The target was an HPt (histidine phosphotransfer) domain-containing protein from Flavobacteriaceae, possibly a single domain of a longer chain. The site was a largely helical surface with a hydrophobic patch bordered by polar and charged side chains. All structures and binding outcomes described here were predicted computationally, and none was measured.

Target sequence: MHWNTKIINPKELINISRGDDKIIYKYLLQFQELIPQRINSLKEYLKAKDRKQVRQLLHQMSPQIQFFGIEDLVKPIQQLELDYATMPIEELNKLVEIVIIKLNLAINDVNLVIKENF

Starting minibinder, 94 residues: MSEIDKALDRLLRKLKEVKEDTPPEKVIEILKEFREERKSPSDDSKDKIAFIKVVLPYINFIILAIKEGDFDPKDVYEDVKEAISILEIYREAQ

Backbone model:
Amino acid sequence: MHWNTKIINPKELINISRGDDKIIYKYLLQFQELIPQRINSLKEYLKAKDRKQVRQLLHQMSPQIQFFGIEDLVKPIQQLELDYATMPIEELNKLVEIVIIKLNLAINDVNLVIKENF
Amino acid sequence: MSEIDKALDRLLRKLKEVKEDTPPEKVIEILKEFREERKSPSDDSKDKIAFIKVVLPYINFIILAIKEGDFDPKDVYEDVKEAISILEIYREAQ
């Protein structure tokens, strides 16, 4: 399998799939279905200044972020989870925007892996 | 079959009984039973332990979200369906 990726790390996904390409493909397809929907919801809740729902969406994506080894998301998400209720709205917007940018890069990586291997 | 596999199979079976009109309290009960089963010592393989380390915080998050009452009941059912999908994909690799 060919992992010509910029942000995702296949190590954990390969581990939990036991190297089965058919199972890896199902996790890749799940990522393609769920993460774009979560990004759209994240944008809507951020616009509404709904800090609790922003945190809830970040938690909901946690399995995909961890299975796909997206290390660049670890620090921004940790900061959001600790301070989401009290951080200045401008800081919240900046961190969520960074998360969205990184998630879109991960979607591109997933699309590339699927295109090149499946 | 490992103890983790048995616990995941029970969780999956019970979550599949959840419907759109299932009270959120029943979902909490199912998830808490799984969490209690995971407090027992385990000698399972490294890949199973790694999977549980990702899944258990996700389950705790679902419980917290329901208790806070801050999200749409439809979202509880969607969270359950997502949990089922994650578990089914993992169990298929077993």

The starting binder met the target mainly through helices 3 and 4. Its F51, V54, Y58, I86 and Y90 covered the patch formed by target I16, P63 and F67, while acidic side chains paired with target R18, K26, R38, K52 and R55. Each candidate carried one edit to the binder and was compared with the current lead, initially the starting design.

A65G, in helix 3, was predicted to weaken binding. The alanine had only grazed target Q56, and the candidate could not be placed reliably on the target. Glycine may have destabilized the helix, but the contacts offered no explanation.

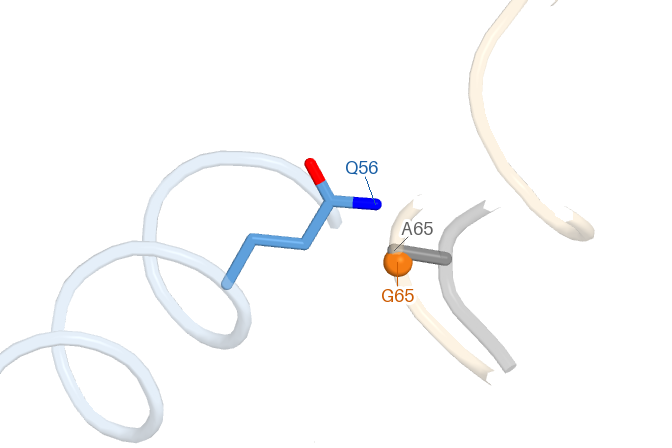
Binder edit A65G, overlaid on the earlier design's pose near target Q56, with the old side chain gray, the new one orange and target residues blue. Only one of the repeated predictions is pictured each time, with dashes for its possible hydrogen bonds; the description keeps to bonds found in a majority of the models.

D70Q, in the loop between helices 3 and 4, left predicted affinity about the same. The aspartate had formed a salt bridge with target K52, whereas the glutamine hydrogen-bonded to target R55. A neutral polar contact apparently served as well at this position.

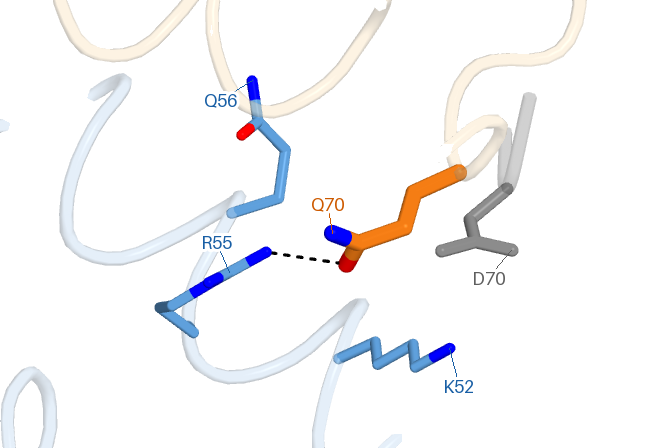
Binder edit D70Q with target K52, R55 and Q56.

Predicted binding was essentially unchanged by E92D, in the C-terminal tail. The shorter acid kept the salt bridge to target K26 but no longer lay against target I23. Elsewhere, binder Y58 reached target H59 and binder F61 reached target E81. The starting design remained the lead.

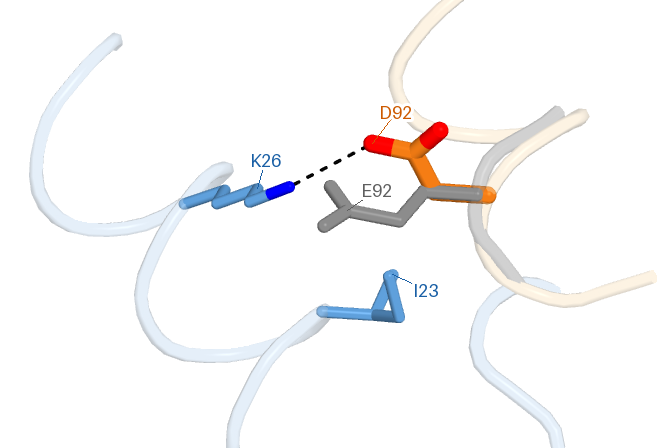
Binder edit E92D with target I23 and K26.

A93G, at the next tail position, was favored by the calculation and became the current lead. The alanine had rested against target S17 and I23, while the glycine made no lasting contact. Added flexibility may have let the tail settle more comfortably, although no new interaction accounted for the gain.

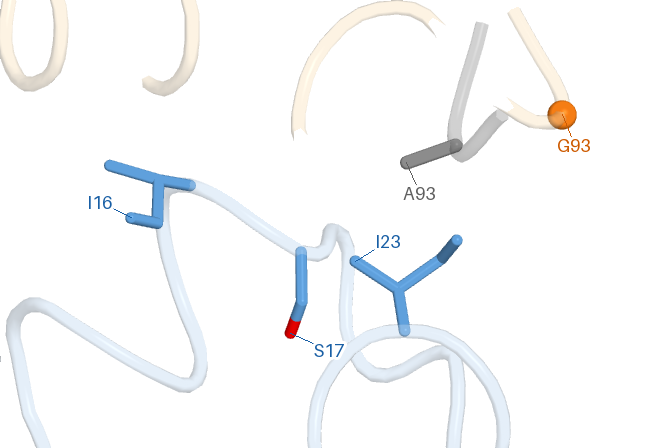
Binder edit A93G with target I16, S17 and I23.

Predicted affinity was higher with E68R, in helix 3, and this edit was carried forward alongside A93G. The charge reversal removed a salt bridge to target R55, and the arginine found no stable partner. However, binder D70 gained a backbone hydrogen bond with R55, and binder D79 a hydrogen bond to target H59. Binder F51 lost its contact with target I16, and D70 its packing against target K52. The benefit may therefore have come from a shift in the surrounding interface.

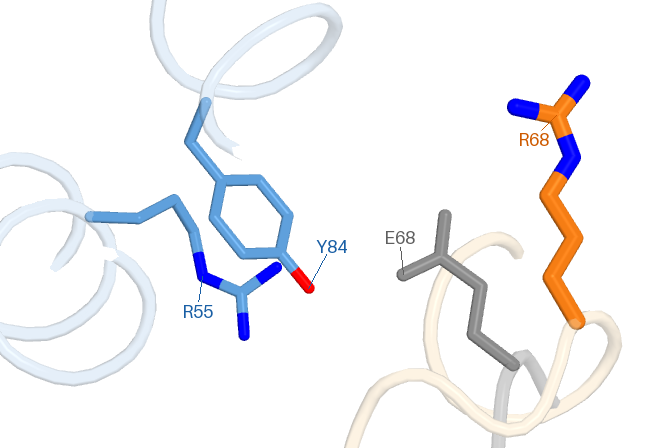
Binder edit E68R with target R55 and Y84.

I86V, in helix 4, was disfavored by the calculation. The isoleucine had spanned target P63 and F67. Valine, one carbon smaller, retained F67 and made a backbone hydrogen bond with target Y27, but lost P63. The bond from binder D79 to target H59 also disappeared. Poorer filling of the hydrophobic patch was a likely cause.

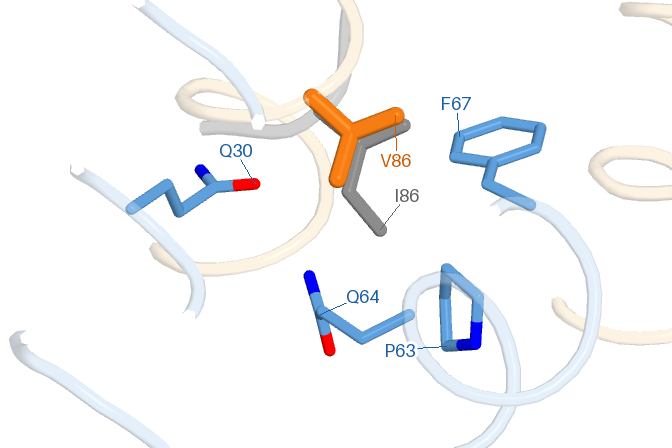
Binder edit I86V with target Q30, P63, Q64 and F67.

With I62T, in helix 3, predicted binding was stronger, and the candidate became the current lead. The isoleucine had only brushed target H59, whereas the threonine hydrogen-bonded to it, suggesting that a small hydroxyl side chain better suited the polar imidazole ring. Binder F61 also moved from target R55 and H59 toward target Q78 and L82. These gains evidently outweighed the approach of binder R68 to the similarly charged R55 and the loss of a backbone hydrogen bond between binder D70 and target K52.

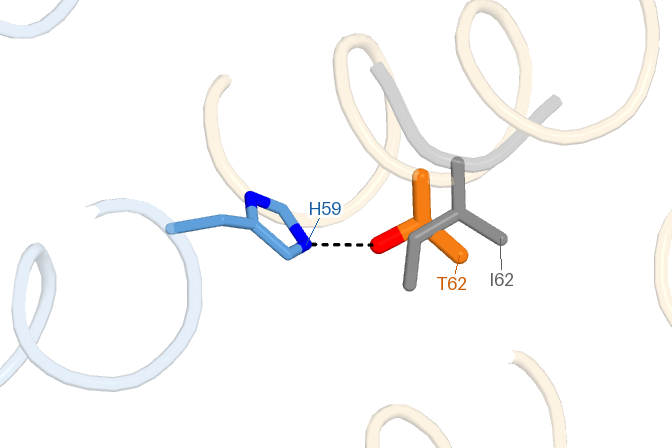
Binder edit I62T with target H59.

D75E, in helix 4, made no appreciable difference to predicted affinity and was not kept. The longer acid preserved the packing and backbone hydrogen bond with target Q56, and added a salt bridge to target K52 and a hydrogen bond to target Q53. Such polar contacts compete with water, which may explain why they brought no advantage.

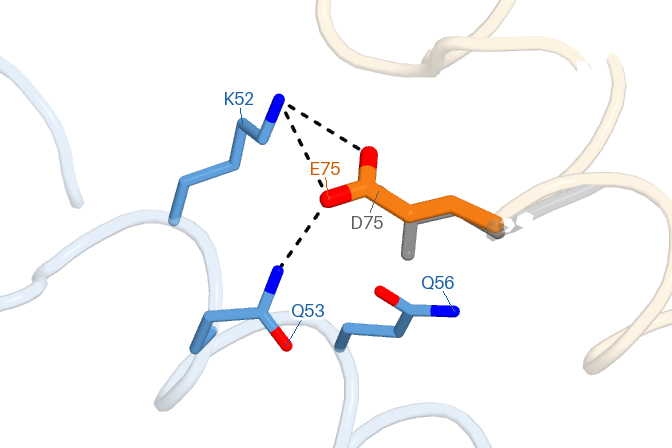
Binder edit D75E with target K52, Q53 and Q56.

The calculation was indifferent to Q94G, at the C terminus. Both residues made only glancing contact with target R18. Binder Y90 gained packing and a hydrogen bond with that arginine, but binder R91 brought a positive charge near it, and the effects may have cancelled.

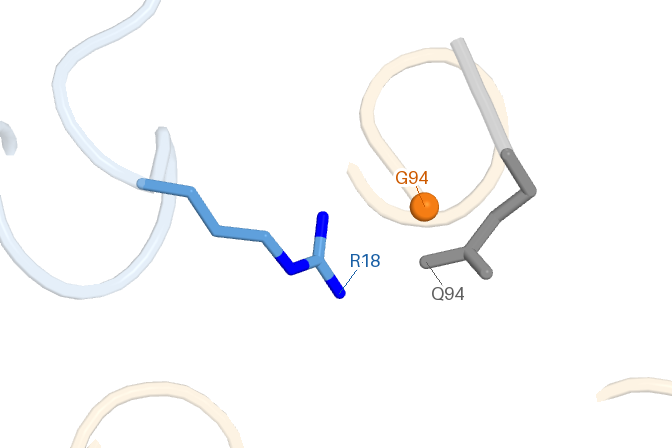
Binder edit Q94G with target R18.

F61G, in helix 3, left predicted binding at about the same level. The phenyl ring had lain against target Q78, E81 and L82, while the glycine made a backbone hydrogen bond with target R55. Binder D70, F71 and D75 gained contacts with target K52, and binder R68 moved away from R55, although packing against target Q56 and Y84 was reduced. This rearrangement may have compensated for the missing ring. The lead kept F61.

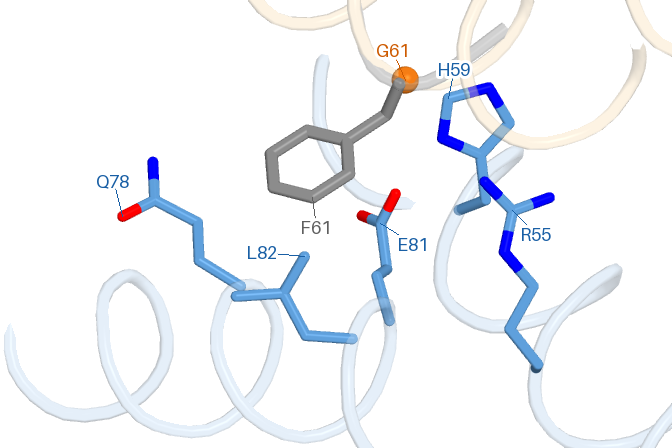
Binder edit F61G with target R55, H59, Q78, E81 and L82.

Predicted affinity held steady with I89V, in helix 4. The isoleucine had contacted target Y27 and Q30, and the valine retained only Y27. Unlike position 86, this position tolerated the loss of a carbon, perhaps because contact with the aromatic ring mattered more.

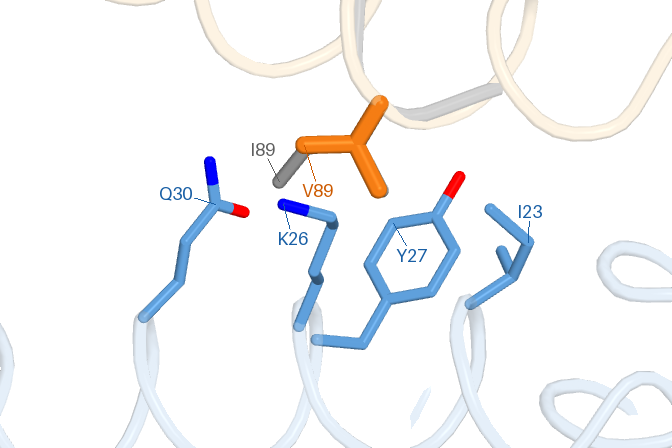
Binder edit I89V with target I23, K26, Y27 and Q30.

E92A, in the tail, was neither favored nor disfavored by the calculation. It removed the salt bridge to target K26 and reduced the packing against target I23 to a light touch. Together with E92D, this suggested that neither the length nor the charge of this side chain contributed much.

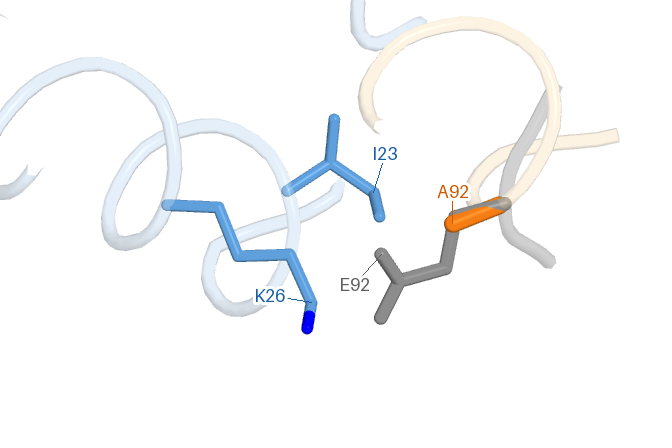
Binder edit E92A with target I23 and K26.

F61Q lowered predicted affinity. The glutamine stayed against target E81 but lost the ring's contacts with target Q78 and L82, and binder D70 regained its backbone hydrogen bond with target K52. Because glycine had been tolerated, lost packing alone was an insufficient explanation. Glutamine may have given up the ring's fit without allowing the wider rearrangement seen with glycine.

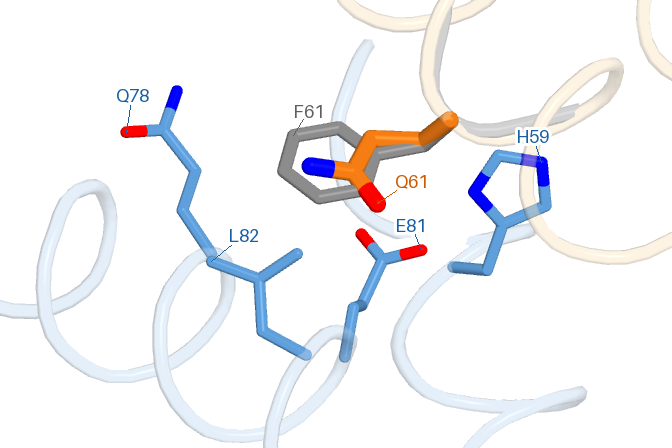
Binder edit F61Q with target H59, Q78, E81 and L82.

Predicted binding was much weaker with Y58I, in helix 3. The tyrosine had lain across target H59 and P63, whereas the isoleucine reached only P63. Binder V54 also lost P63, and at the interface edge binder R68 lost its bond to the backbone of target E81 and binder D70 its packing against target Y84. A new backbone hydrogen bond between binder I86 and target Y27 did not compensate. The broad aromatic ring probably helped to seat the whole helix in a way that a shorter, branched side chain could not.

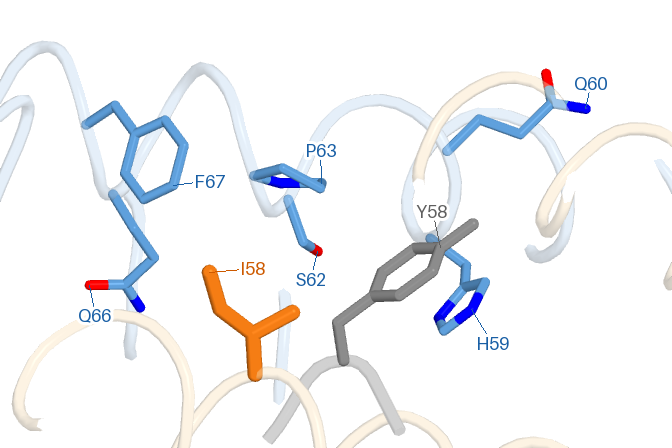
Binder edit Y58I with target H59, Q60, S62, P63, Q66 and F67.

I86S was predicted to weaken binding. The small, polar serine left target P63 and F67 and only skimmed target Y27 and Q30, while binder D75 lost its backbone hydrogen bond with target Q56. As with valine, the result pointed to a need for enough hydrophobic bulk to span the patch.

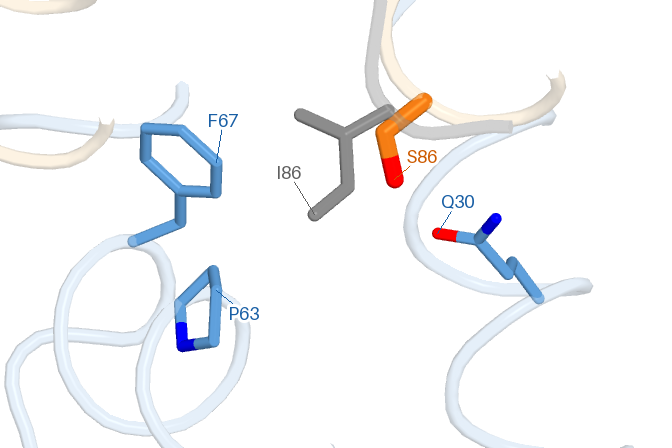
Binder edit I86S with target Q30, P63 and F67.

The calculation disfavored F61W. The larger ring kept contact with target E81 and L82 but lost target Q78, and separating binder R68 from target R55 did not make up the difference. Tryptophan, like glutamine, may have fitted less well than phenylalanine while still occupying the space that glycine freed.

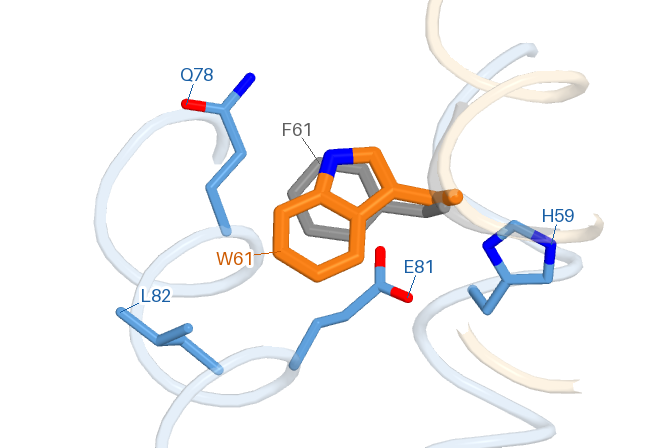
Binder edit F61W with target H59, Q78, E81 and L82.

R68F produced no clear change in predicted affinity and was not adopted. In the current lead, the arginine hydrogen-bonded to the backbone of target E81 and L82 and rested against target Y84, but sat near the positive target R55. The phenylalanine had no persistent contact. Binder D70 left Y84 and, with binder F71, engaged target K52. Arginine itself thus appeared dispensable, and the earlier gain may have owed more to removing the glutamate.

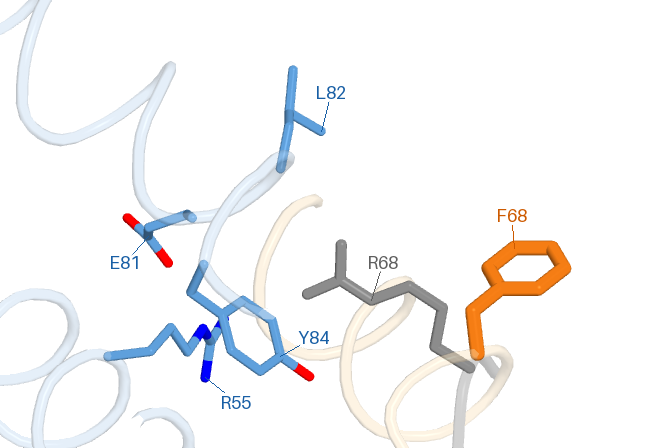
Binder edit R68F with target R55, E81, L82 and Y84.

Predicted affinity was lower with D79M, in helix 4. The aspartate had hydrogen-bonded to target Q56 and H59, while the methionine made only marginal contact with H59 and target Q60. This polar part of the site apparently suited a hydrogen-bond acceptor better than a long hydrophobic side chain.

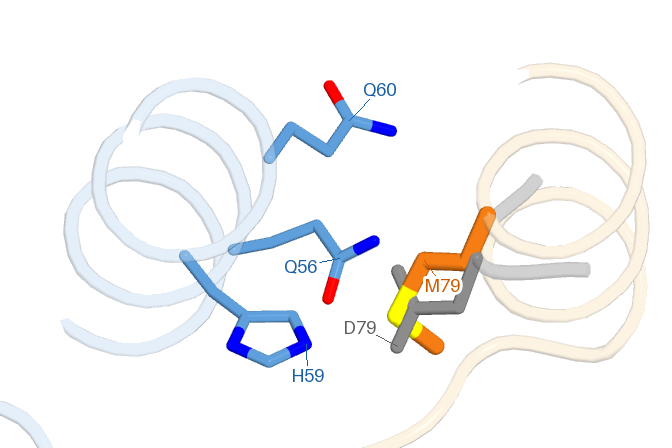
Binder edit D79M with target Q56, H59 and Q60.

A50S, in helix 3, left predicted binding essentially as it was, and the lead was retained. The alanine had sat loosely beside target E12, N15 and I16, and the serine added a hydrogen bond to E12. That bond probably offered little over hydration at the edge of the site.

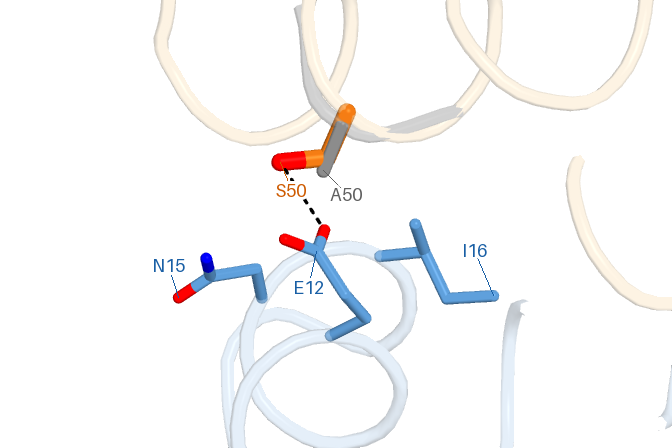
Binder edit A50S with target E12, N15 and I16.

The best design overall combined I62T, E68R and A93G. Its predicted binding was much stronger than that of the starting design, and its interface was modelled with confidence.

Final sequence: MSEIDKALDRLLRKLKEVKEDTPPEKVIEILKEFREERKSPSDDSKDKIAFIKVVLPYINFTILAIKRGDFDPKDVYEDVKEAISILEIYREGQ

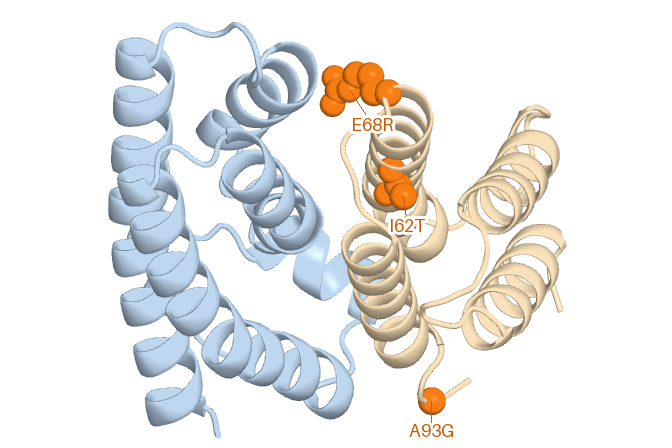
The final complex, with the target in pale blue, the binder in pale orange and side chains that differ from the start as orange spheres.

Taken together, the predictions favored a binder that covered target P63 and F67 with hydrophobic side chains and offered hydrogen bonds to target H59. On the binder, this meant an aromatic ring at position 58, the bulk of isoleucine at 86, a small hydroxyl side chain at 62 and an acceptor such as aspartate at 79. Binder F51, V54 and Y90 completed the hydrophobic face, and D47 and E82 paired with target R18 and R38, although none of these was varied.

Around this core, the calculation preferred glycine to alanine at binder position 93 and arginine to glutamate at 68, where phenylalanine did about as well. Position 61 accepted phenylalanine or glycine. Extra polar contacts from positions 50 and 75 brought no predicted gain, and the salt bridges from 70 and 92 appeared expendable. The predictions argued most strongly against replacing Y58 with isoleucine, and also against a smaller side chain at 86, methionine at 79, glycine at 65, and glutamine or tryptophan at 61.